The starting design is a helical minibinder that lies against a carrier domain-containing protein from Gammaproteobacteria, mainly through its second and third helices.

Target: MTQLNAILVANKIKEIISERLDLDIPISGINETAGLASEVGVDSIGFIELKFQCEEEFKIQIDEEEFVPEHFFSVHTLSSFIIEKSGALQQ

Starting binder: SANMPPAERRELLRRQRANAEALREQLAQDTITPVRLLDLMLTSVSLLAEYARGAGVPFREVRDGFRAQRAQGRSILEADLIAVEAAIRDLEQ

The predicted pose of the binder on its target:
């Protein structure tokens, strides 16, 4: 269950980055641990659009103090944060 | 109101300029780490988004203007910084 949820979240994040940020980033170029800015090529507007898309897709709110490198560094860190945030809201 | 108080806007502009200067210094010294780079980028775009919200400008217009300016930079980092600064200047008018 937990591994499947993490796989689904990570794959959806890759889909958002590849298809919804208007940055022409192929999904095959997105390694889960790669730095989204430094290696994948997401620009600053791309990050705020990614935040909005994640909020809508996963039905969460990402506060301004949560819009930080710890969460947005890679697909892996972002998926971990989303799973944690979703679990907290259901309590 | 759709607009934030002028004092808050001045503070956001001051923070954005300080952030831009830090980025330029780190690029010039070739000492920026991926984490520090991301921190500066997220801070800059957060300030831009806050300023646009306070000015009552739809995010789509900010995004389109940003992307139109980005191509002027010599690197992704410089293009991003130029675009953020240009977008903020446009919103000041």
């Amino acid at each position: 269950m937990t591994q499947l949820n993490a796989i689904l979240v990570a794959n959806k994040i890759k889909e958002i980055i590849s298809e919804r940020l208007d940055l022409d980033i192929p999904i095959s170029g997105i390694n889960e641990t790669a730095g989204l800015a430094s290696e994948v090529g997401v620009d600053s507007i791309g990050f705020i659009e990614l935040k909005f898309q994640c909020e809508e897709e996963f039905k969460i709110q990402i506060d301004e103090e949560e819009f930080v490198p710890e969460h947005f560094f890679s697909v892996h860190t972002l998926s971990s944060f989303i799973i944690e945030k979703s679990g907290a809201l259901q309590q | 109101s759709a607009n934030m108080p002028p004092a808050e806007r001045r503070e956001l502009l001051r923070r954005q300029r300080a952030n831009a200067e830090a980025l330029r210094e780190q690029l010039a010294q070739d000492t920026i780490t991926p984490v520090r780079l991301l921190d500066l980028m997220l801070t800059s775009v957060s300030l831009l988004a806050e300023y646009a919200r306070g000015a009552g400008v739809p995010f789509r217009e900010v995004r389109d203007g940003f992307r139109a300016q980005r191509a002027q930079g010599r690197s992704i980092l410089e293009a991003d910084l130029i675009a953020v600064e240009a977008a903020i200047r446009d919103l000041e008018q």

On helix 2, the binder's L38, M41, L42 and V45 cover a largely hydrophobic target surface that includes I45, F47, I48, F67, P69 and F73. From helix 3, binder R67 and R70 form salt bridges with target D43, while D80 on helix 4 hydrogen-bonds to target S44. None of these binders has been made or assayed; structures and binding effects alike are computed. Substitutions always refer to the binder, and each mutant is compared with its parent, the best design so far.

## Mutant 1: V45Y+F59M

With V45Y+F59M, the binder likely ranks below the parent. Binder V45 touches target S44, I45, I48 and F67, and tyrosine keeps all but F67. Methionine gives up the phenylalanine's contacts with target I45 and I48, and binder R67 loses its salt bridge. Poorer coverage of this hydrophobic patch may explain the drop.

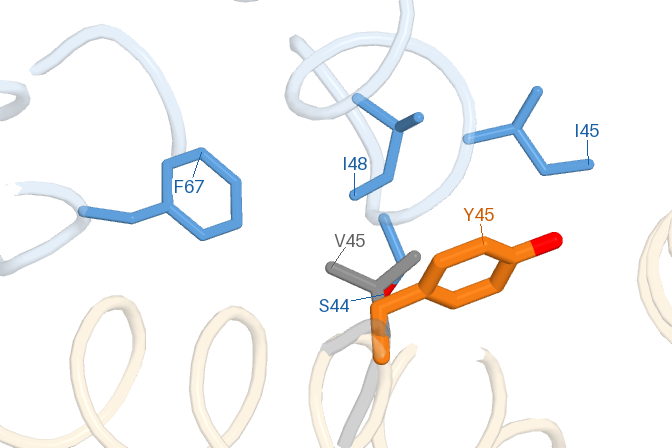
V45Y beside target S44, I45, I48 and F67, with the old side chain gray, the new one orange and target residues blue. Throughout, dashed lines are the polar contacts of just the one model drawn; the text counts only contacts that most of the models share.

## Mutant 2: S46W+D80R

With S46W+D80R in place, predicted binding stays about level. Where serine only grazes target F67, tryptophan reaches K51, D63, E64 and F67, hydrogen-bonding to E64. Arginine removes the like-charge pairing with target D43 but keeps only part of the aspartate's hold on target S44. Binder R67 trades target D43 for D22. Gains and losses may cancel, and the parent stays.

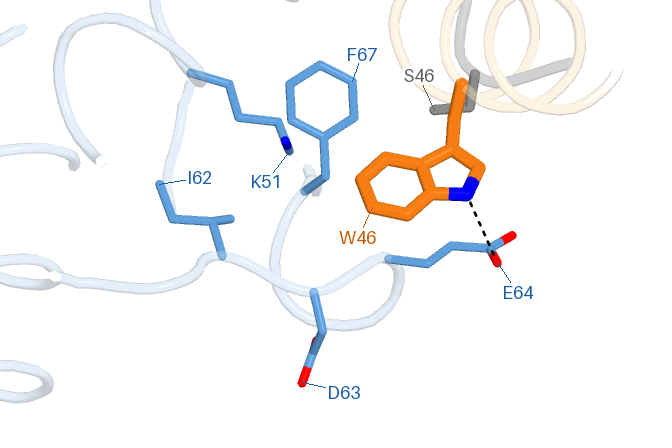
S46W with target K51, I62, D63, E64 and F67.

## Mutant 3: L38Y+M41I+S46Y

For L38Y+M41I+S46Y, the prediction is severely impaired binding. The mutant has no reliable docking, so only the old contacts can guide us. Binder L38 rests on target F47, P69 and F73, and binder M41 stretches across target A37, D43, S44 and F47. A bulky phenol or a branched isoleucine could disturb that fit, and the peripheral S46Y cannot be cleared either.

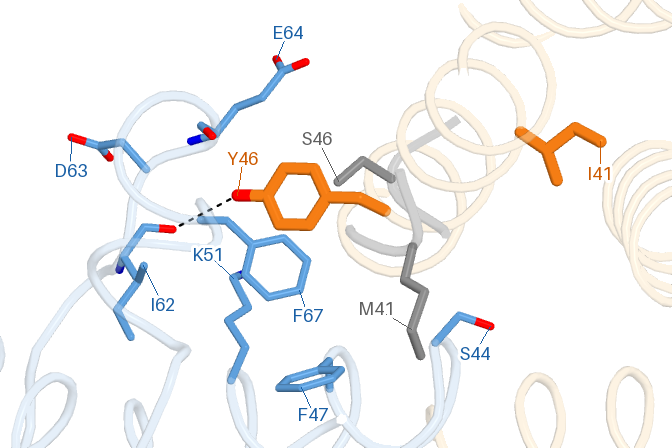
S46Y and M41I with target S44, F47, K51, E64 and F67.

## Mutant 4: P34Y+M41N

When it comes to P34Y+M41N, modelled binding gets much worse, and the binder's placement becomes uncertain. In the parent, P34 meets target S38 and F73 at the edge of the site. Asparagine may be too short to replace the methionine against target F47, though the tyrosine could equally be at fault.

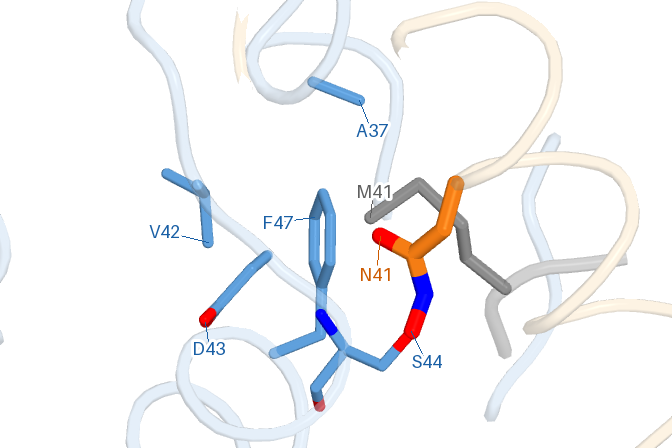
M41N with target A37, V42, D43, S44 and F47.

## Mutant 5: L42A+L48V+F59L

Setting L42A+L48V+F59L against the parent, the predicted advantage goes to the parent by a wide margin. No dependable complex emerges. Binder L42 normally nestles among target F47, F67, V68 and P69, which alanine would struggle to reach. F59L also shrinks the side chain covering target I45 and I48, while binder L48 has no lasting target contact to lose.

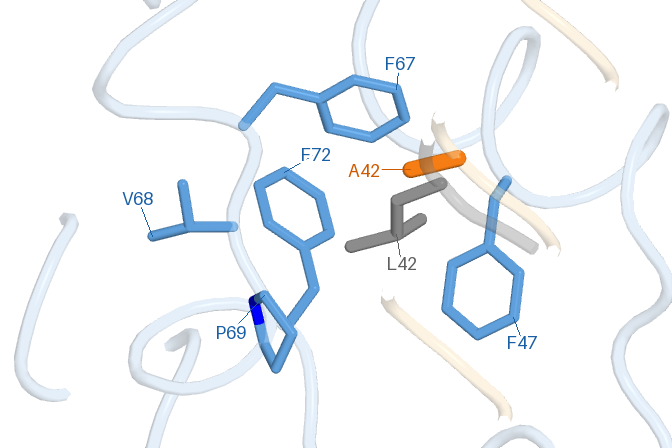
L42A with target F47, F67, V68, P69 and F72.

## Mutant 6: L37M+L42G

If L37M+L42G is tested, it is expected to come out far behind the parent. Its binding mode is unresolved. Binder L37 touches only target S38, so I suspect the glycine, which removes a central hydrophobic side chain and tends to destabilize helices.

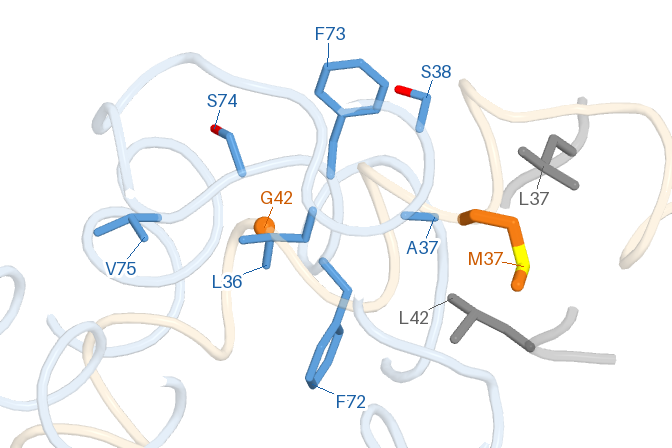
L42G and L37M, overlaid on the parent's pose, with target L36, A37, S38, F72 and F73.

## Mutant 7: L38F+V45E+E50M

With L38F+V45E+E50M, the binder likely ranks well below the parent, and it finds no convincing orientation. Methionine should relieve the repulsion between binder E50 and target E64. But V45E brings a charge to the spot facing target I45, I48 and F67, where burying it would be costly, and L38F may crowd target F47 and F73.

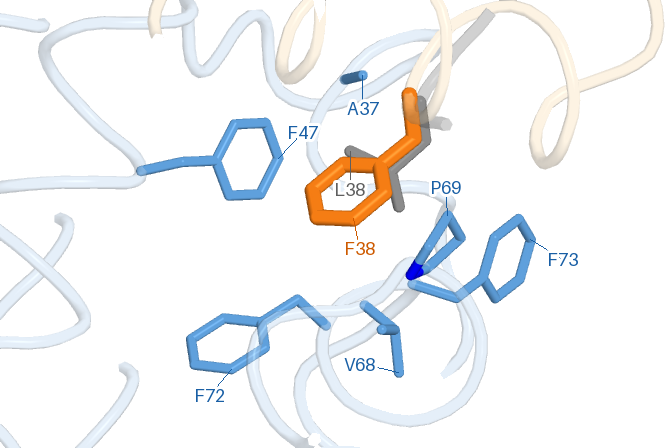
L38F with target A37, F47, V68, P69, F72 and F73.

## Mutant 8: P34R+Q72R+R74F

With P34R+Q72R+R74F in place, predicted binding rises sharply. Arginine 34 keeps the proline's contacts with target S38 and F73, adding a hydrogen bond to S38 and a salt bridge to target E39. Its long aliphatic stem and charged tip suit this border between aromatic and acidic surface. Elsewhere, binder V35 gains target P69 and binder F66 gains target S44, while binder R70 loses its salt bridge.

Binder positions 72 and 74 stay clear of the target before and after, so P34R is the likeliest contributor, although it is not tried alone. All three substitutions pass into the new parent.

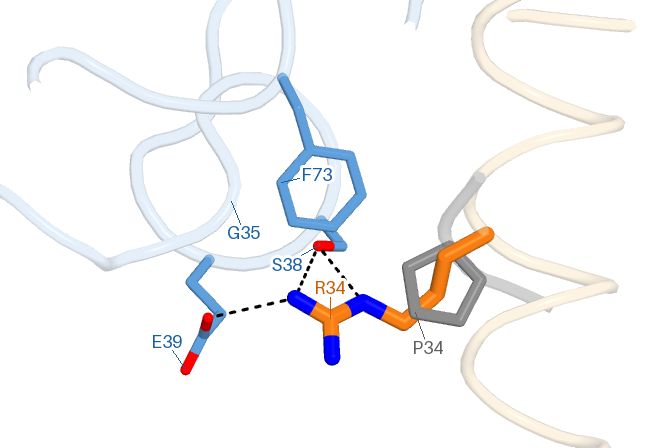
P34R with target G35, S38, E39 and F73.

## Mutant 9: L42I+I76Y

For L42I+I76Y, the prediction is greatly impaired binding, with no trustworthy arrangement of the complex. Isoleucine matches leucine in size but branches nearer the backbone, so it may fit poorly between target F47 and F67. Alternatively, tyrosine may be too large where binder I76 lies against target D43.

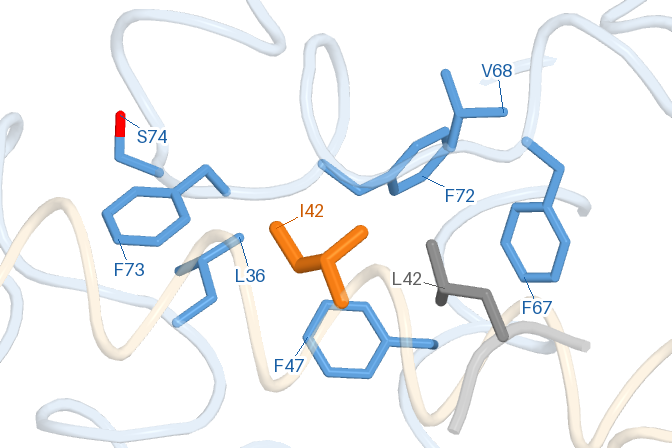
L42I, overlaid on the parent's pose, with target F47, F67, V68, F72 and F73.

## Mutant 10: L38R+D39N+D80L

As for L38R+D39N+D80L, modelled binding gets far worse and the docking is ambiguous. Arginine puts a charge where leucine meets target F47, P69 and F73, and D80L cannot preserve the side-chain hydrogen bond to target S44. D39N, beside target P69, looks milder, but the effects cannot be separated.

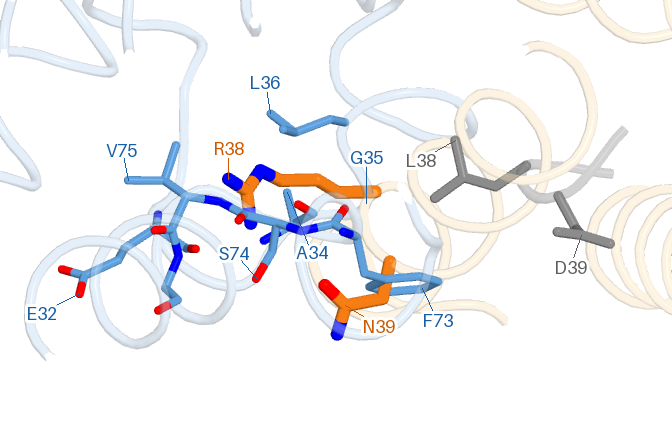
L38R and D39N, overlaid on the parent's pose, with target E32, L36, F73, S74 and H76.

## Mutant 11: L38V+V45W

Between L38V+V45W and the parent, the prediction heavily favors the parent. The mutant cannot be placed with confidence. Both positions stay hydrophobic, which points to shape: valine may fall short of target F47 and F73, while tryptophan may overfill the space by target I45 and I48.

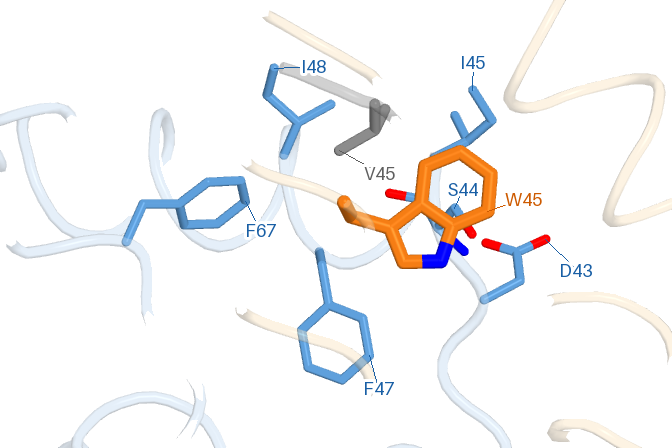
V45W, overlaid on the parent's pose, with target D43, S44, I45, F47, I48 and F67.

## Mutant 12: V35F+L42A

If V35F+L42A is tested, it is predicted to trail the parent badly. Again there is no credible complex. Phenylalanine adds bulk where binder V35 meets target P69 and F73. L42A has now accompanied a large loss with different partners, strengthening the inference that the leucine is needed to fill the space by target F47 and F67.

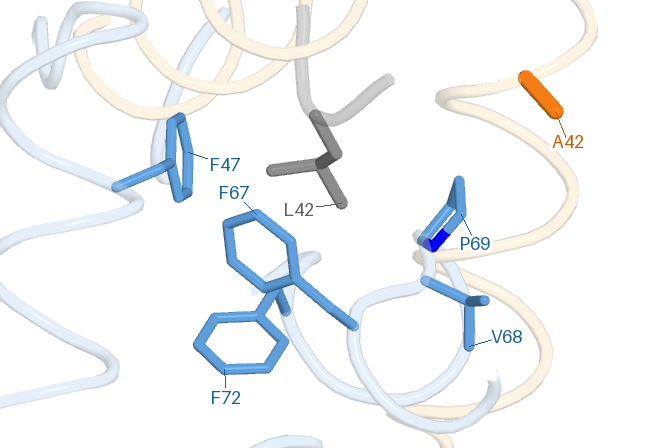
L42A, overlaid on the parent's pose, with target F47, F67, V68, P69 and F72.

## Mutant 13: L38G+R67N

With L38G+R67N, the binder likely ranks far below the parent, with its position poorly defined. Glycine strips away the side chain lying on target F47, P69 and F73. Asparagine lacks the charge and reach with which binder R67 pairs with target D43 and hydrogen-bonds to the target's L21 backbone. Either loss could suffice.

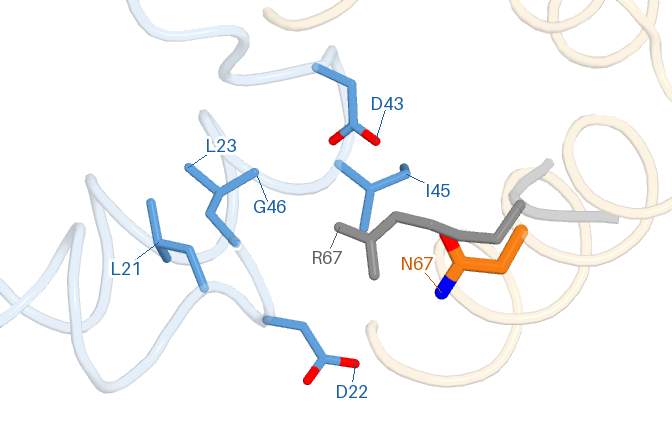
R67N with target L21, D22, L23, D43, I45 and G46.

## Mutant 14: L38A+M41V+V45I

With L38A+M41V+V45I in place, predicted binding falls steeply and no settled binding mode remains. Shortening binder L38 and M41 together probably uncovers target F47, which both touch. The modest V45I, facing target I45 and I48, cannot be judged in this company.

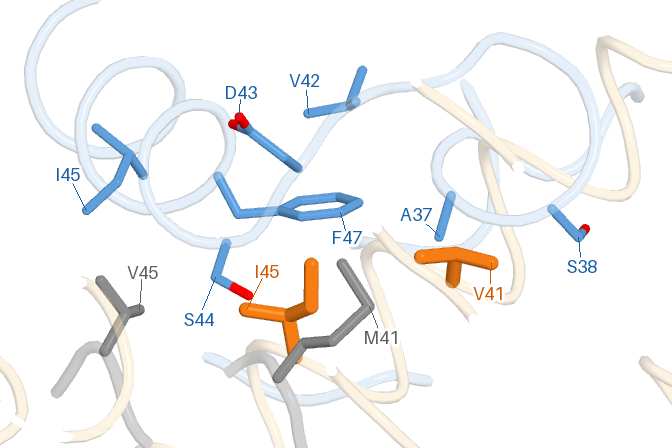
V45I and M41V, overlaid on the parent's pose, with target A37, D43, S44, I45 and F47.

## Mutant 15: D30P+D39S

For D30P+D39S, the prediction is greatly improved binding. Binder position 30 lies in a loop, off the target either way. Serine 39 only brushes target P69, which the aspartate sits against, and binder S46 settles onto target F67. These small shifts do not explain the gain. Proline may stiffen the loop, and shedding negative charge may help against an acidic target. Both substitutions are carried forward.

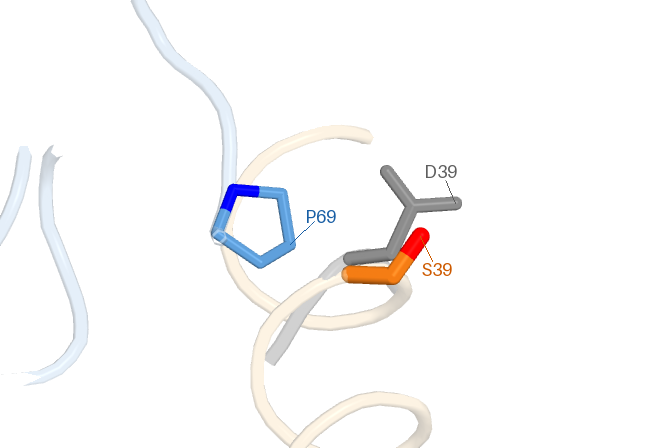
D39S beside target P69.

## Mutant 16: V35Y+M41Q+V45F

When it comes to V35Y+M41Q+V45F, modelled binding gets much worse. Tyrosine keeps the valine's contact with target P69. Glutamine holds target S44 and F47 and hydrogen-bonds to the target's V42 backbone, but releases A37 and D43. Phenylalanine 45 loses target I48 and F67, and binder F59 comes off target I45, suggesting that the ring fits less snugly than valine.

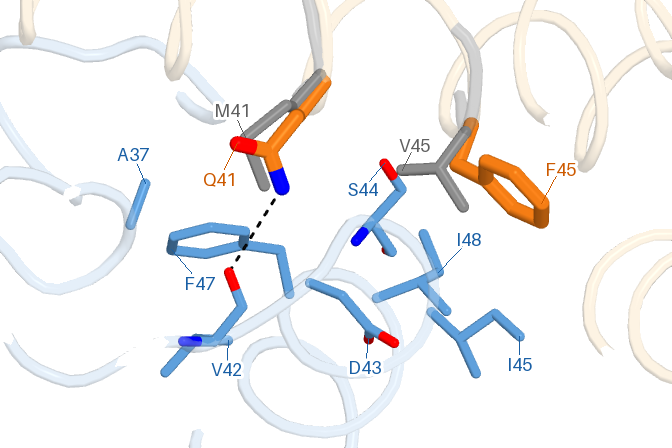
M41Q and V45F with target V42, S44, I45, F47 and I48.

## Mutant 17: P5S+M41Q+F66Y

Comparing P5S+M41Q+F66Y with the parent gives roughly a tie in predicted binding. Binder position 5 makes no lasting target contact, and tyrosine 66 keeps the phenylalanine's contacts with target D43, S44 and I45. Glutamine makes the same trade as before, while binder L37 and L38 pick up target A37. M41Q thus appears tolerable, which shifts suspicion in the previous mutant toward V45F or V35Y. The parent stays.

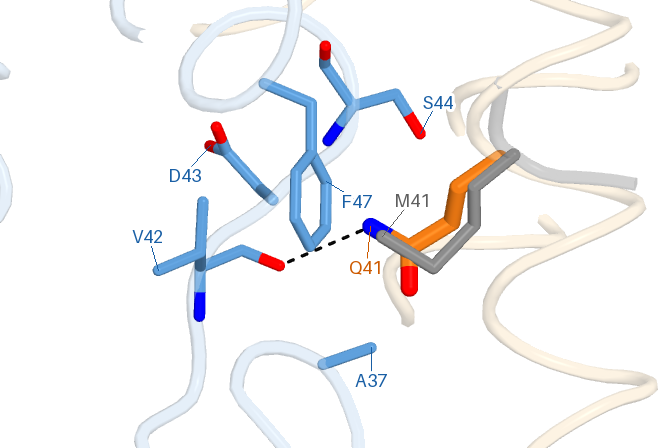
M41Q with target A37, V42, D43, S44 and F47.

## What the target wants

The best design is mutant 15, carrying D30P+P34R+D39S+Q72R+R74F. It is predicted to bind far better than the start, with a confidently modelled interface.

Final binder: SANMPPAERRELLRRQRANAEALREQLAQPTITRVRLLSLMLTSVSLLAEYARGAGVPFREVRDGFRAQRARGFSILEADLIAVEAAIRDLEQ

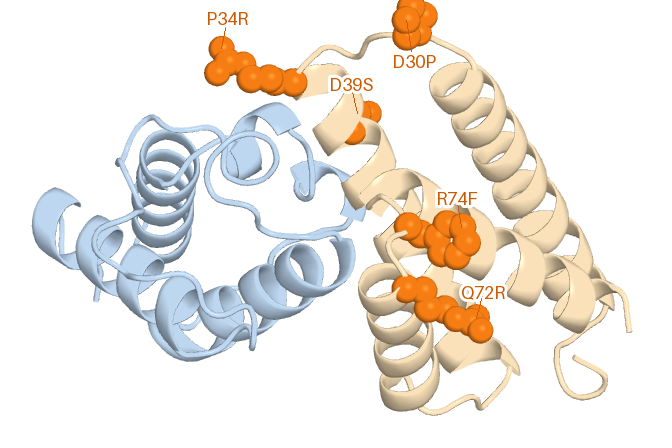
The final complex, with the target pale blue, the binder pale orange and side chains that differ from the start as orange spheres.

The predictions favor a closely fitted hydrophobic core on the binder's helix 2: leucines at 38 and 42 over target F47 and P69, and a compact valine at 45 against target I45, I48 and F67. Every mutant altering one of these ranks lower, though always alongside other substitutions. Binder position 41 seems to need a long side chain, unbranched near the backbone, to reach target F47; methionine or glutamine serves. Aromatics at binder 59 and 66 cover target I45.

Around that core, the predictions favor polar complementarity: binder R34 toward target E39, binder R67 toward target D43, and a hydrogen-bonding side chain at binder 80 for target S44. Proline at 30 with serine at 39 is also favored, for reasons less clear. They argue against shrinking the core leucines, burying charge among the target's aromatics or forcing large rings into positions 38 and 45, and extra contacts at the rim need not improve predicted binding.